User: The target is large ribosomal subunit protein mL53 from Dictyosteliales, possibly just one domain of it: MSVNILATLQSLTFRFCTLGTNTKSLRSVIPLATNKRVVDNAPQCQVKYEFLQDPKEEPIIIVKYSDGQEQSIKTKNLHLDGIVDIIQSTKQAIRVEEIKKMHSPETTLQEILQPVTKKKDTGAKANKK
The starting design is an 82-residue minibinder: GRPNTELVREYELPGEDMERIMRLMRRLEPAIERGDFREVERIARRYKDLKNLEIVMKIMSNFDDPRYRRAARILERYLRRQ

The two are predicted to dock like this:
């Protein structure tokens, strides 16, 4: 698995009942989100569990993306690949929108004209931090 | 919201612990469902990972079903002696 599912996410929450019978798809995602390599390479992403009492409740993965967008994925009728595809596709859509803003003539003009008053650095751009 | 959709607790756990927690819950379930609280106590005494046992106790203590709350009290009494 070469893709870090936590990359760029703000949080990933597994909401399910520990006695539920329809949680296999959700649980198949957990190892991808909790192994040491993945967690170490995405230290700002919070991985959480929210335990439900009713075993009949649908298991849900709640994803908070880099732009603050929140998505609830009902996992009952999905497989691991489908869940991963939804998350990674949403990340890609966000990235495409960010790239479009960077290449917009209006956005580029705003970046040039906007004063760099944050931090008050002596450098030409950011304080070479 | 509603009682059956109420979040029990927000936890941060390694996934390895999550699978162990679920296995312990599934081991306890038949005994709890049939009211065999001697078996619940026996399972608790054999379980080595007291941290995960405590998490299971907390999960069950928030269940609406009084059989699960009773099982949680059994686990709690055992944990206090450790």
């Amino acid at each position: 698995m070469s893709v870090n599912i936590l990359a760029t996410l703000q949080s990933l929450t597994f909401r399910f009942c520990t006695l539920g019978t329809n949680t296999k798809s959700l649980r198949s995602v957990i190892p991808l989100a909790t192994n040491k390599r993945v967690v170490d390479n995405a230290p700002q992403c919070q991985v959480k569990y929210e335990f439900l009492q009713d075993p009949k409740e649908e298991p849900i993965i709640i994803v908070k993306y880099s732009d603050g967008q929140e998505q609830s994925i009902k996992t009952k009728n999905l497989h691991l690949d489908g869940i991963v595809d939804i998350i990674q596709s949403t990340k890609q859509a966000i990235r495409v929108e960010e790239i479009k803003k960077m290449h917009s003539p209006e956005t580029t003009l705003q970046e040039i004209l906007q004063p760099v008053t944050k931090k008050k650095d002596t450098g030409a751009k950011a304080n070479k931090k | 919201g509603r009682p059956n959709t109420e979040l029990v607790r927000e936890y941060e756990l390694p996934g390895e612990d999550m699978e162990r927690i679920m296995r312990l819950m599934r081991r306890l379930e038949p005994a709890i469902e049939r009211g065999d609280f001697r078996e619940v106590e026996r399972i608790a005494r054999r379980y080595k990972d007291l941290k995960n046992l405590e998490i299971v106790m907390k999960i069950m203590s928030n269940f609406d079903d009084p059989r699960y709350r009773r099982a949680a009290r059994i686990l709690e009494r055992y944990l206090r002696r450790q």
Where do they meet?

Model: The binder's second helix lies against the target's Phe16, Thr18, Leu19 and Arg27. Its first helix and the following loop meet the target strand bearing Lys48, Tyr49 and Phe51, while binder residues 62 to 64 reach target Gln53. All structures and changes in binding here are predictions, not measurements.

User: Any binding penalty from L7P+N62S?

Model: Yes, a large predicted penalty. The binder's Leu7, in the first helix, grazes target Glu50 and Phe51, and its Asn62 forms a backbone hydrogen bond with target Gln53. The mutant has no reliable pose, so its contacts can't explain the loss.

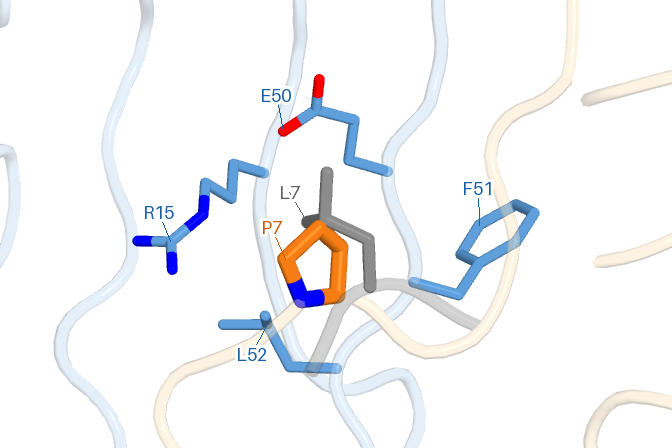
L7P near target Glu50 and Phe51, with the old side chain gray, the new one orange and target residues blue. Dashes in these pictures mark polar contacts in a single prediction; the text goes by what most predictions agree on, which may be fewer bonds.

User: Would L7R+E19Y tighten or loosen the grip on the target?

Model: Loosen it sharply, by prediction, with no dependable placement. The binder's Glu19, in the second helix, forms a salt bridge with target Arg27 that tyrosine cannot make. That may matter, but position 7 changes too.

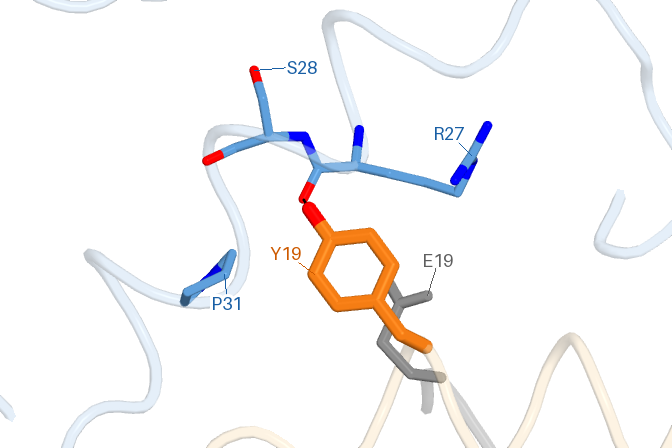
E19Y beside target Arg27, Ser28 and Pro31.

User: Is the interaction likely to be reinforced by L13F+M22Q?

Model: No, likely badly undermined. The pose shifts. In the binder's loop, Phe13 keeps leucine's contacts with target Tyr49 and adds Phe51. In the second helix, Met22 rests against target Phe16, Thr18 and Arg27, whereas Gln22 keeps only Arg27, hydrogen-bonding to it. Lost nonpolar contact is a plausible cause, though neither replacement is isolated.

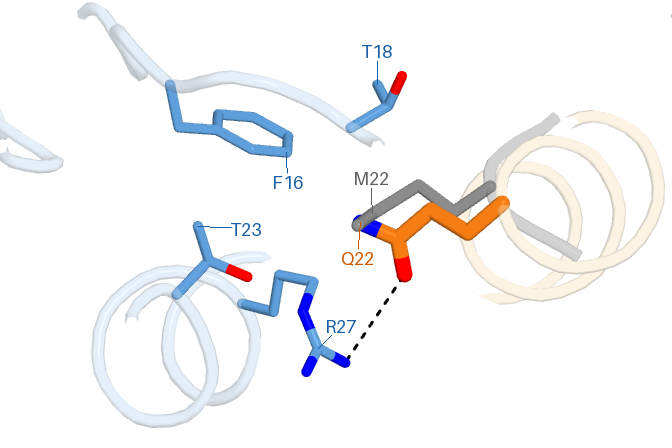
M22Q among target Phe16, Thr18, Thr23 and Arg27.

User: Is L13I+M18T a stronger binder, a weaker binder, or no change?

Model: A much weaker binder, as modelled, without a trustworthy pose. The binder's Leu13 lies against target Tyr49, and its Met18, in the second helix, nestles among target Phe16, Tyr49 and Phe51. Polar threonine may suit that aromatic patch poorly, but isoleucine could share the blame.

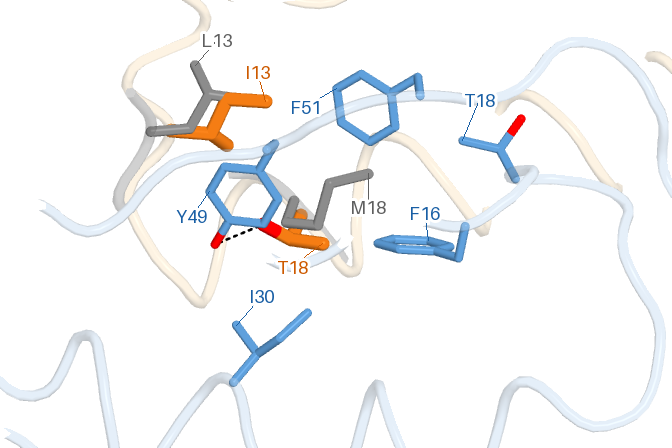
M18T and L13I with target Phe16, Ile30, Tyr49 and Phe51.

User: Should L7F+R9H be considered a downgrade from the current lead?

Model: Yes, a predicted downgrade. In the binder's first helix, Phe7 goes beyond leucine's light touch, leaning on target Phe51 and pairing backbones with Tyr49. His9 skims target Val47 to Tyr49, where Arg9 skims only Tyr49. These added contacts don't explain the decline.

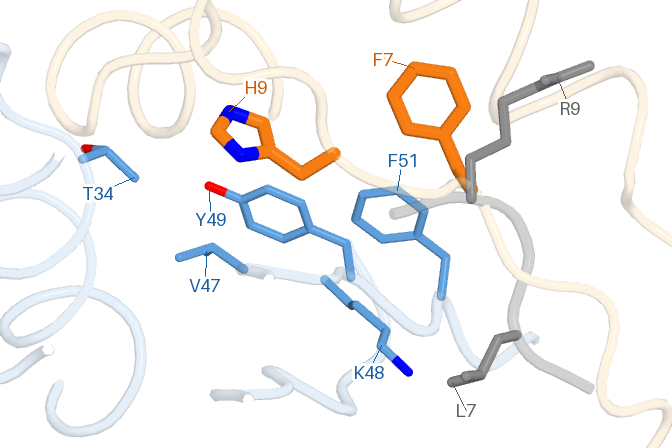
R9H and L7F near target Val47, Lys48, Tyr49 and Phe51, with the old binder overlaid on the new pose.

User: Does G15A weaken or strengthen binding?

Model: It strengthens predicted binding. Binder position 15, early in the second helix, keeps its backbone hydrogen bond to target Thr34, and the new methyl group meets target Ile30 and Pro31. Alanine probably fills a small nonpolar gap, and it also favors a helix more than glycine does. This mutant becomes the current lead.

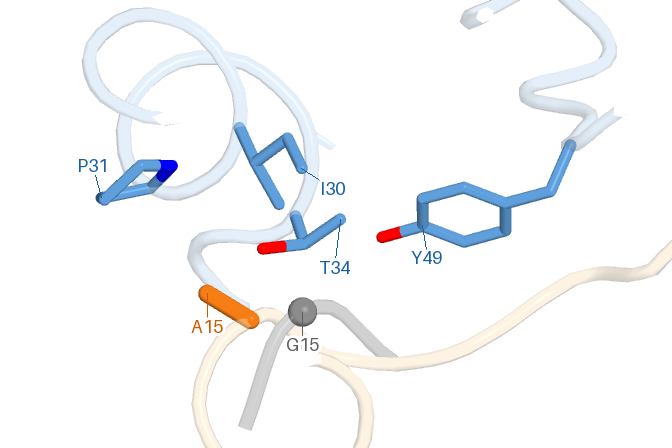
G15A facing target Ile30, Pro31 and Thr34.

User: Is there a binding penalty from R26N+F63R?

Model: Yes, a heavy one is predicted, and no convincing pose emerges. The binder's Arg26, in the second helix, hydrogen-bonds to the backbone of target Gly20, despite the like charge of target Arg27 nearby. Its loop residue Phe63 covers target Leu19 and Gln53. Asparagine may be too short, or arginine too polar near Leu19.

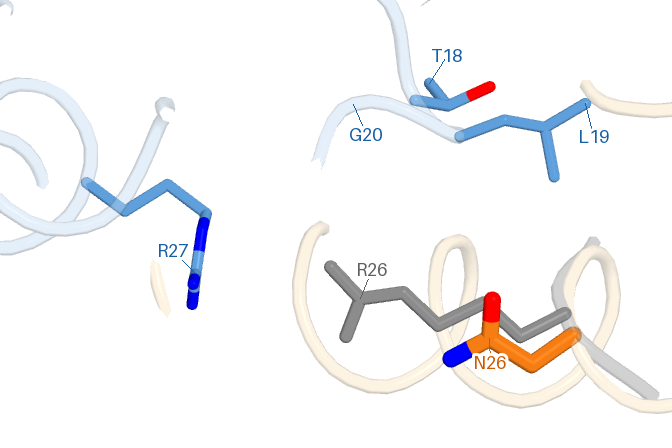
R26N near target Leu19, Gly20 and Arg27, with the mutant overlaid on the earlier pose.

User: Would V8I+F63Y tighten or loosen the grip?

Model: Tighten it, the predictions say. The pose shifts and the binder's first helix loses contacts: Ile8 lacks valine's hold on target Glu50 and Phe51, Glu10 leaves target Lys48, and Tyr11 leaves target Tyr49 and Phe51. Binder Tyr63 keeps target Gln53 but gives up Leu19. These losses don't account for the gain, and neither replacement can take sole credit. Both enter the current lead.

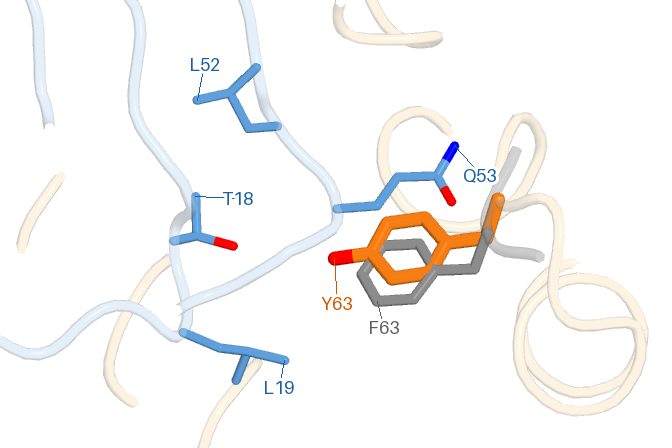
F63Y near target Leu19, Leu52 and Gln53.

User: Is I8V+P14G likely to reinforce the interaction?

Model: Yes, likely reinforced. The binder's restored Val8 meets target Lys48, where Ile8 has no lasting contact. Gly14, in the loop, only brushes target Ile30 and Thr34, as proline does. Target Ile30 trades binder Ala15 for Met18, and binder Met22 leaves target Phe16. A more flexible loop may let the helix settle, though valine could also contribute. The current lead now carries P14G+G15A+F63Y.

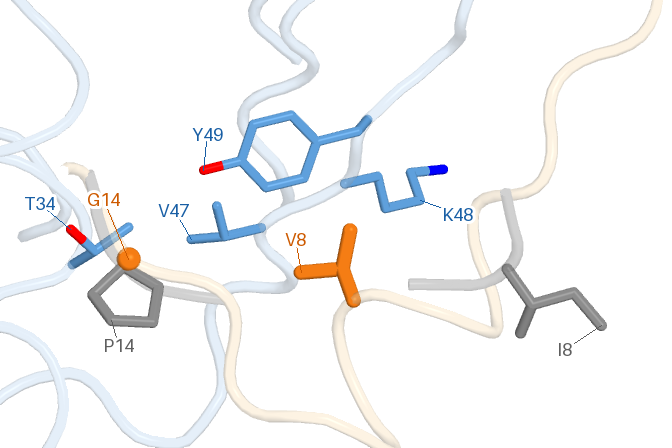
I8V and P14G near target Thr34, Lys48 and Tyr49, with the old binder overlaid on the new pose.

User: Which bin does T5G+E10V fall in: stronger, weaker or unchanged?

Model: Far weaker by prediction, with no credible pose. In the binder's first helix, Thr5 just grazes target Tyr49 and Glu50, and Glu10 has no regular partner. Contacts explain little, though glycine and valine might destabilize that helix.

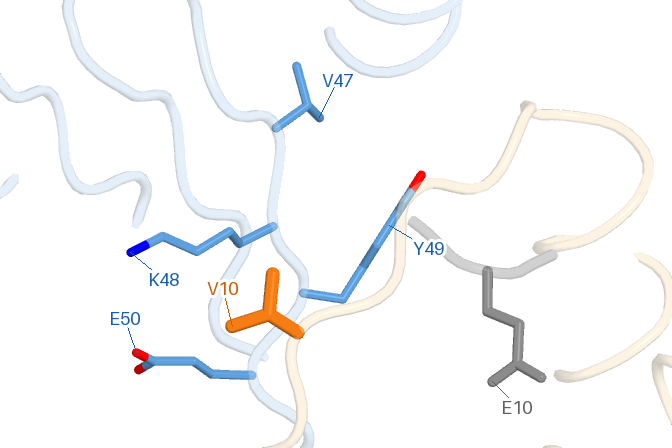
E10V near target Val47 to Glu50, with the mutant overlaid on the earlier pose.

User: Is L7P+E10V a downgrade from the current lead?

Model: Yes, a steep predicted downgrade, again without a reliable pose. Neither binder Leu7 nor Glu10 steadily touches the target now, so the effect may be indirect. E10V appears in both this loss and the last, but never alone.

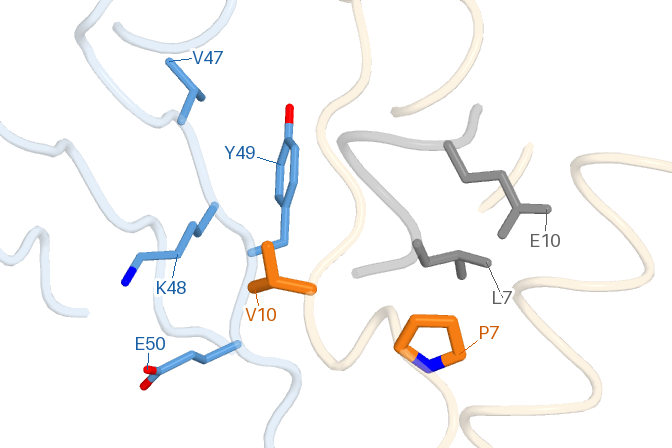
E10V and L7P near target Val47 to Glu50, with the mutant overlaid on the earlier pose.

User: Does E29Q+N62S weaken or strengthen binding?

Model: Neither; predicted binding is steady. Gln29, in the binder's second helix, lies against target Leu19 as glutamate does, so the charge seems dispensable. Binder Ser62 loses the hydrogen bond to target Gln53, keeping a faint touch, while binder Asn4 picks up target Leu52. Neither replacement is kept.

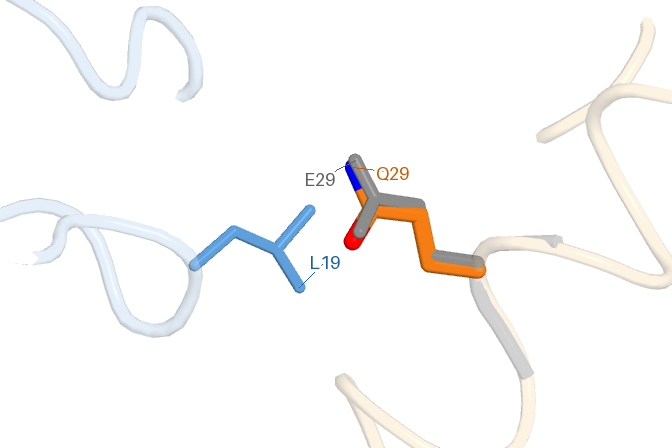
E29Q beside target Leu19.

User: Any binding penalty from M18V+E29Q?

Model: None is predicted, and no bonus either. Binder Val18 keeps target Phe16, Ile30 and Tyr49 but falls short of Phe51. The binder's Leu13 picks up Phe51 and its Ala15 regains Ile30, perhaps compensating. Gln29 stays against target Leu19. The current lead stands.

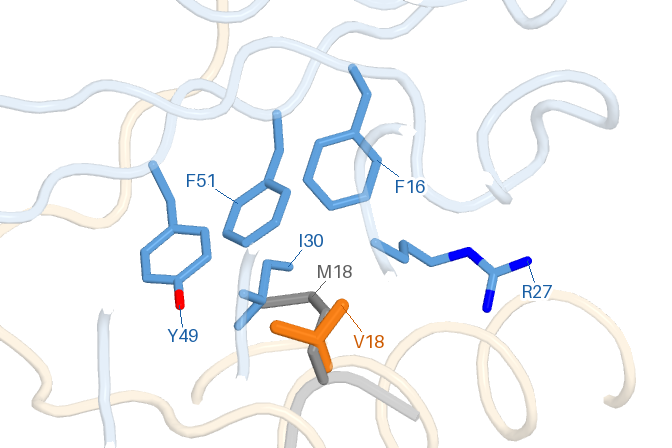
M18V among target Phe16, Ile30, Tyr49 and Phe51.

User: Would M22F tighten or loosen the grip?

Model: It is expected to loosen it greatly. Binder Phe22 keeps methionine's contacts with target Thr18 and Arg27 and even adds Phe16, so the contacts alone don't explain it. Taken with the glutamine mutant, this suggests the spot suits a flexible, nonpolar chain better than a rigid ring or a polar tip.

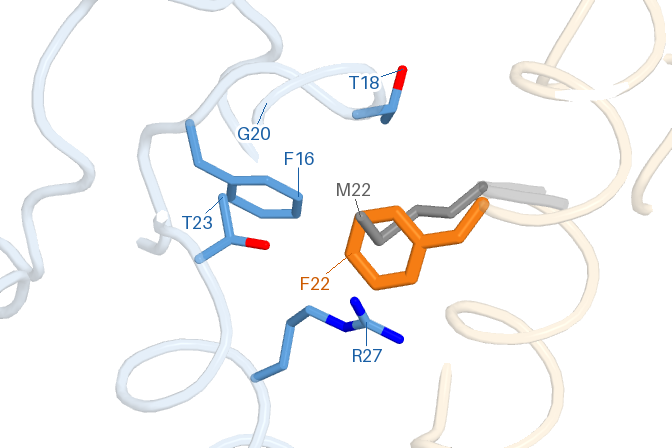
M22F among target Phe16, Thr18, Thr23 and Arg27.

User: Is M18V alone likely to reinforce the interaction?

Model: No, it likely leaves it as is. Again binder Val18 gives up only target Phe51, and binder Leu13 takes it over. A smaller side chain appears sufficient here, at least a nonpolar one. The current lead keeps methionine.

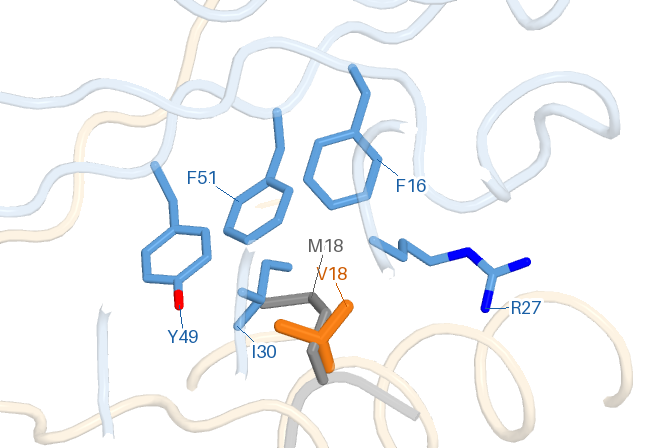
M18V with target Phe16, Arg27, Ile30, Tyr49 and Phe51.

User: How would you sort Y11K: stronger, weaker or no change?

Model: No predicted change. Binder Tyr11, in the first helix, has had no stable target contact since the pose shifted, and lysine makes none either. That probably explains why swapping a ring for a charge matters so little. It isn't carried forward.

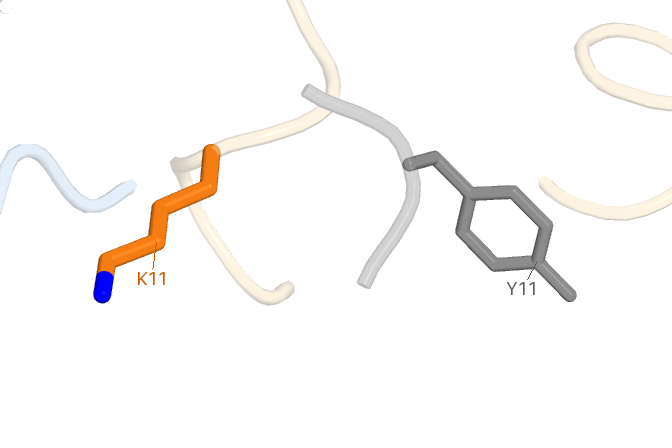
Y11K, with the old binder overlaid on the new pose and no target residue close enough to draw.

User: Should Y11K+E29Q count as a downgrade from the current lead?

Model: No, essentially a lateral move in the predictions. Binder Lys11 stays clear of the target, and binder Gln29 preserves the contact with target Leu19. The current lead is unchanged.

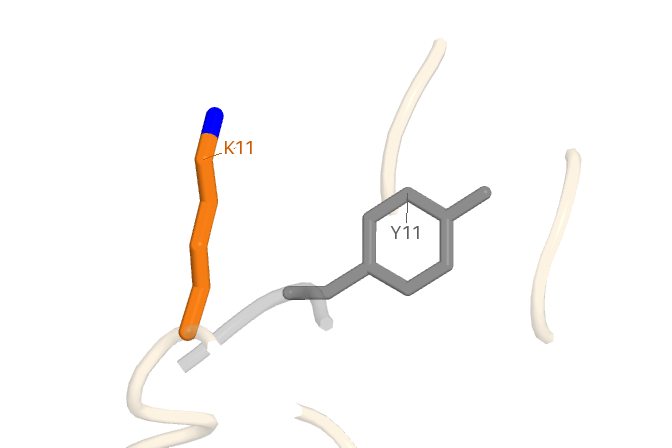
Y11K in the double mutant, with the old binder overlaid on the new pose and no target residue near enough to show.

User: Does L7P+M18V weaken or strengthen binding?

Model: Neither; it holds steady as modelled. Binder Pro7 lightly touches target Lys48 and Tyr49, where leucine has no settled contact. Binder Val18 again hands target Phe51 to Leu13. Proline is tolerated here, so it isn't a sufficient explanation for the earlier losses that include it. Neither replacement is kept.

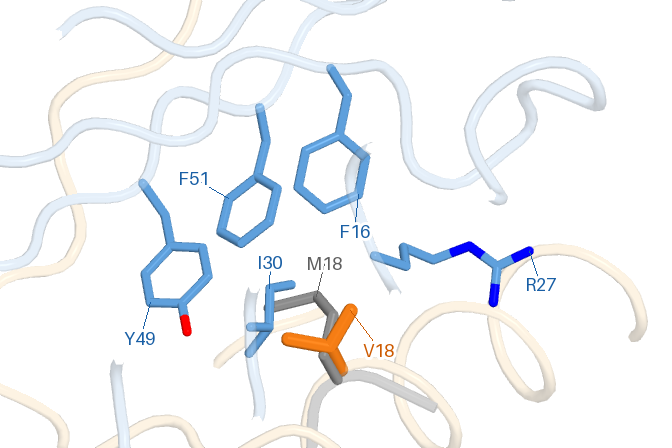
M18V in the double mutant, among target Phe16, Ile30, Tyr49 and Phe51.

User: Which design is best overall?

Model: The one carrying P14G+G15A+F63Y, with far better predicted binding than the start and a confidently modelled interface: GRPNTELVREYELGAEDMERIMRLMRRLEPAIERGDFREVERIARRYKDLKNLEIVMKIMSNYDDPRYRRAARILERYLRRQ

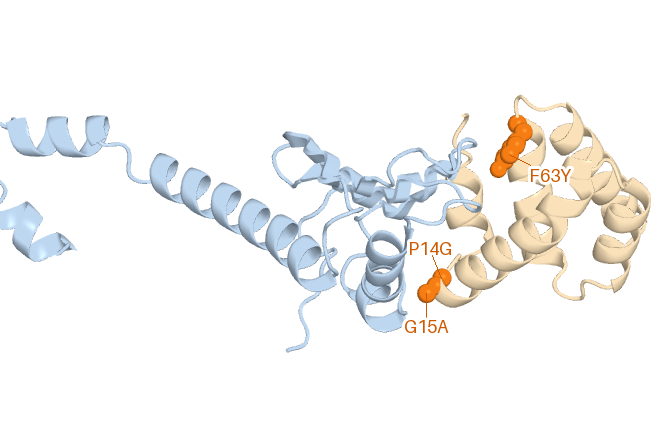
The final complex, with the target pale blue, the binder pale orange and side chains that differ from the start as orange spheres.

User: What does this target want from a binder?

Model: The predictions favor a largely nonpolar face on the binder's second helix. That means alanine at 15 against target Pro31, methionine or valine at 18 among target Phe16, Ile30 and Tyr49, and methionine at 22 against target Thr18 and Arg27. Target Leu19 is covered by binder Met25, Arg26 and glutamate or glutamine at 29, while binder Val8, Leu13 and Ile59 meet target Lys48, Tyr49 and Phe51, respectively.

Polar contacts accompany these: binder Glu19 pairs with target Arg27, binder Arg26 bonds to the backbone of target Leu19 and Gly20, and binder Asn62 and Asp64 make backbone hydrogen bonds with target Gln53. The favored design also has Tyr63 against that glutamine and Gly14 in the loop, though neither gain is isolated.

The clearest thing to avoid is phenylalanine at binder position 22. Gln22, Thr18, Tyr19, Asn26, Arg63 and Val10 are also suspect in the binder, but each appears only in paired replacements. Extra contacts alone don't guarantee better predicted binding.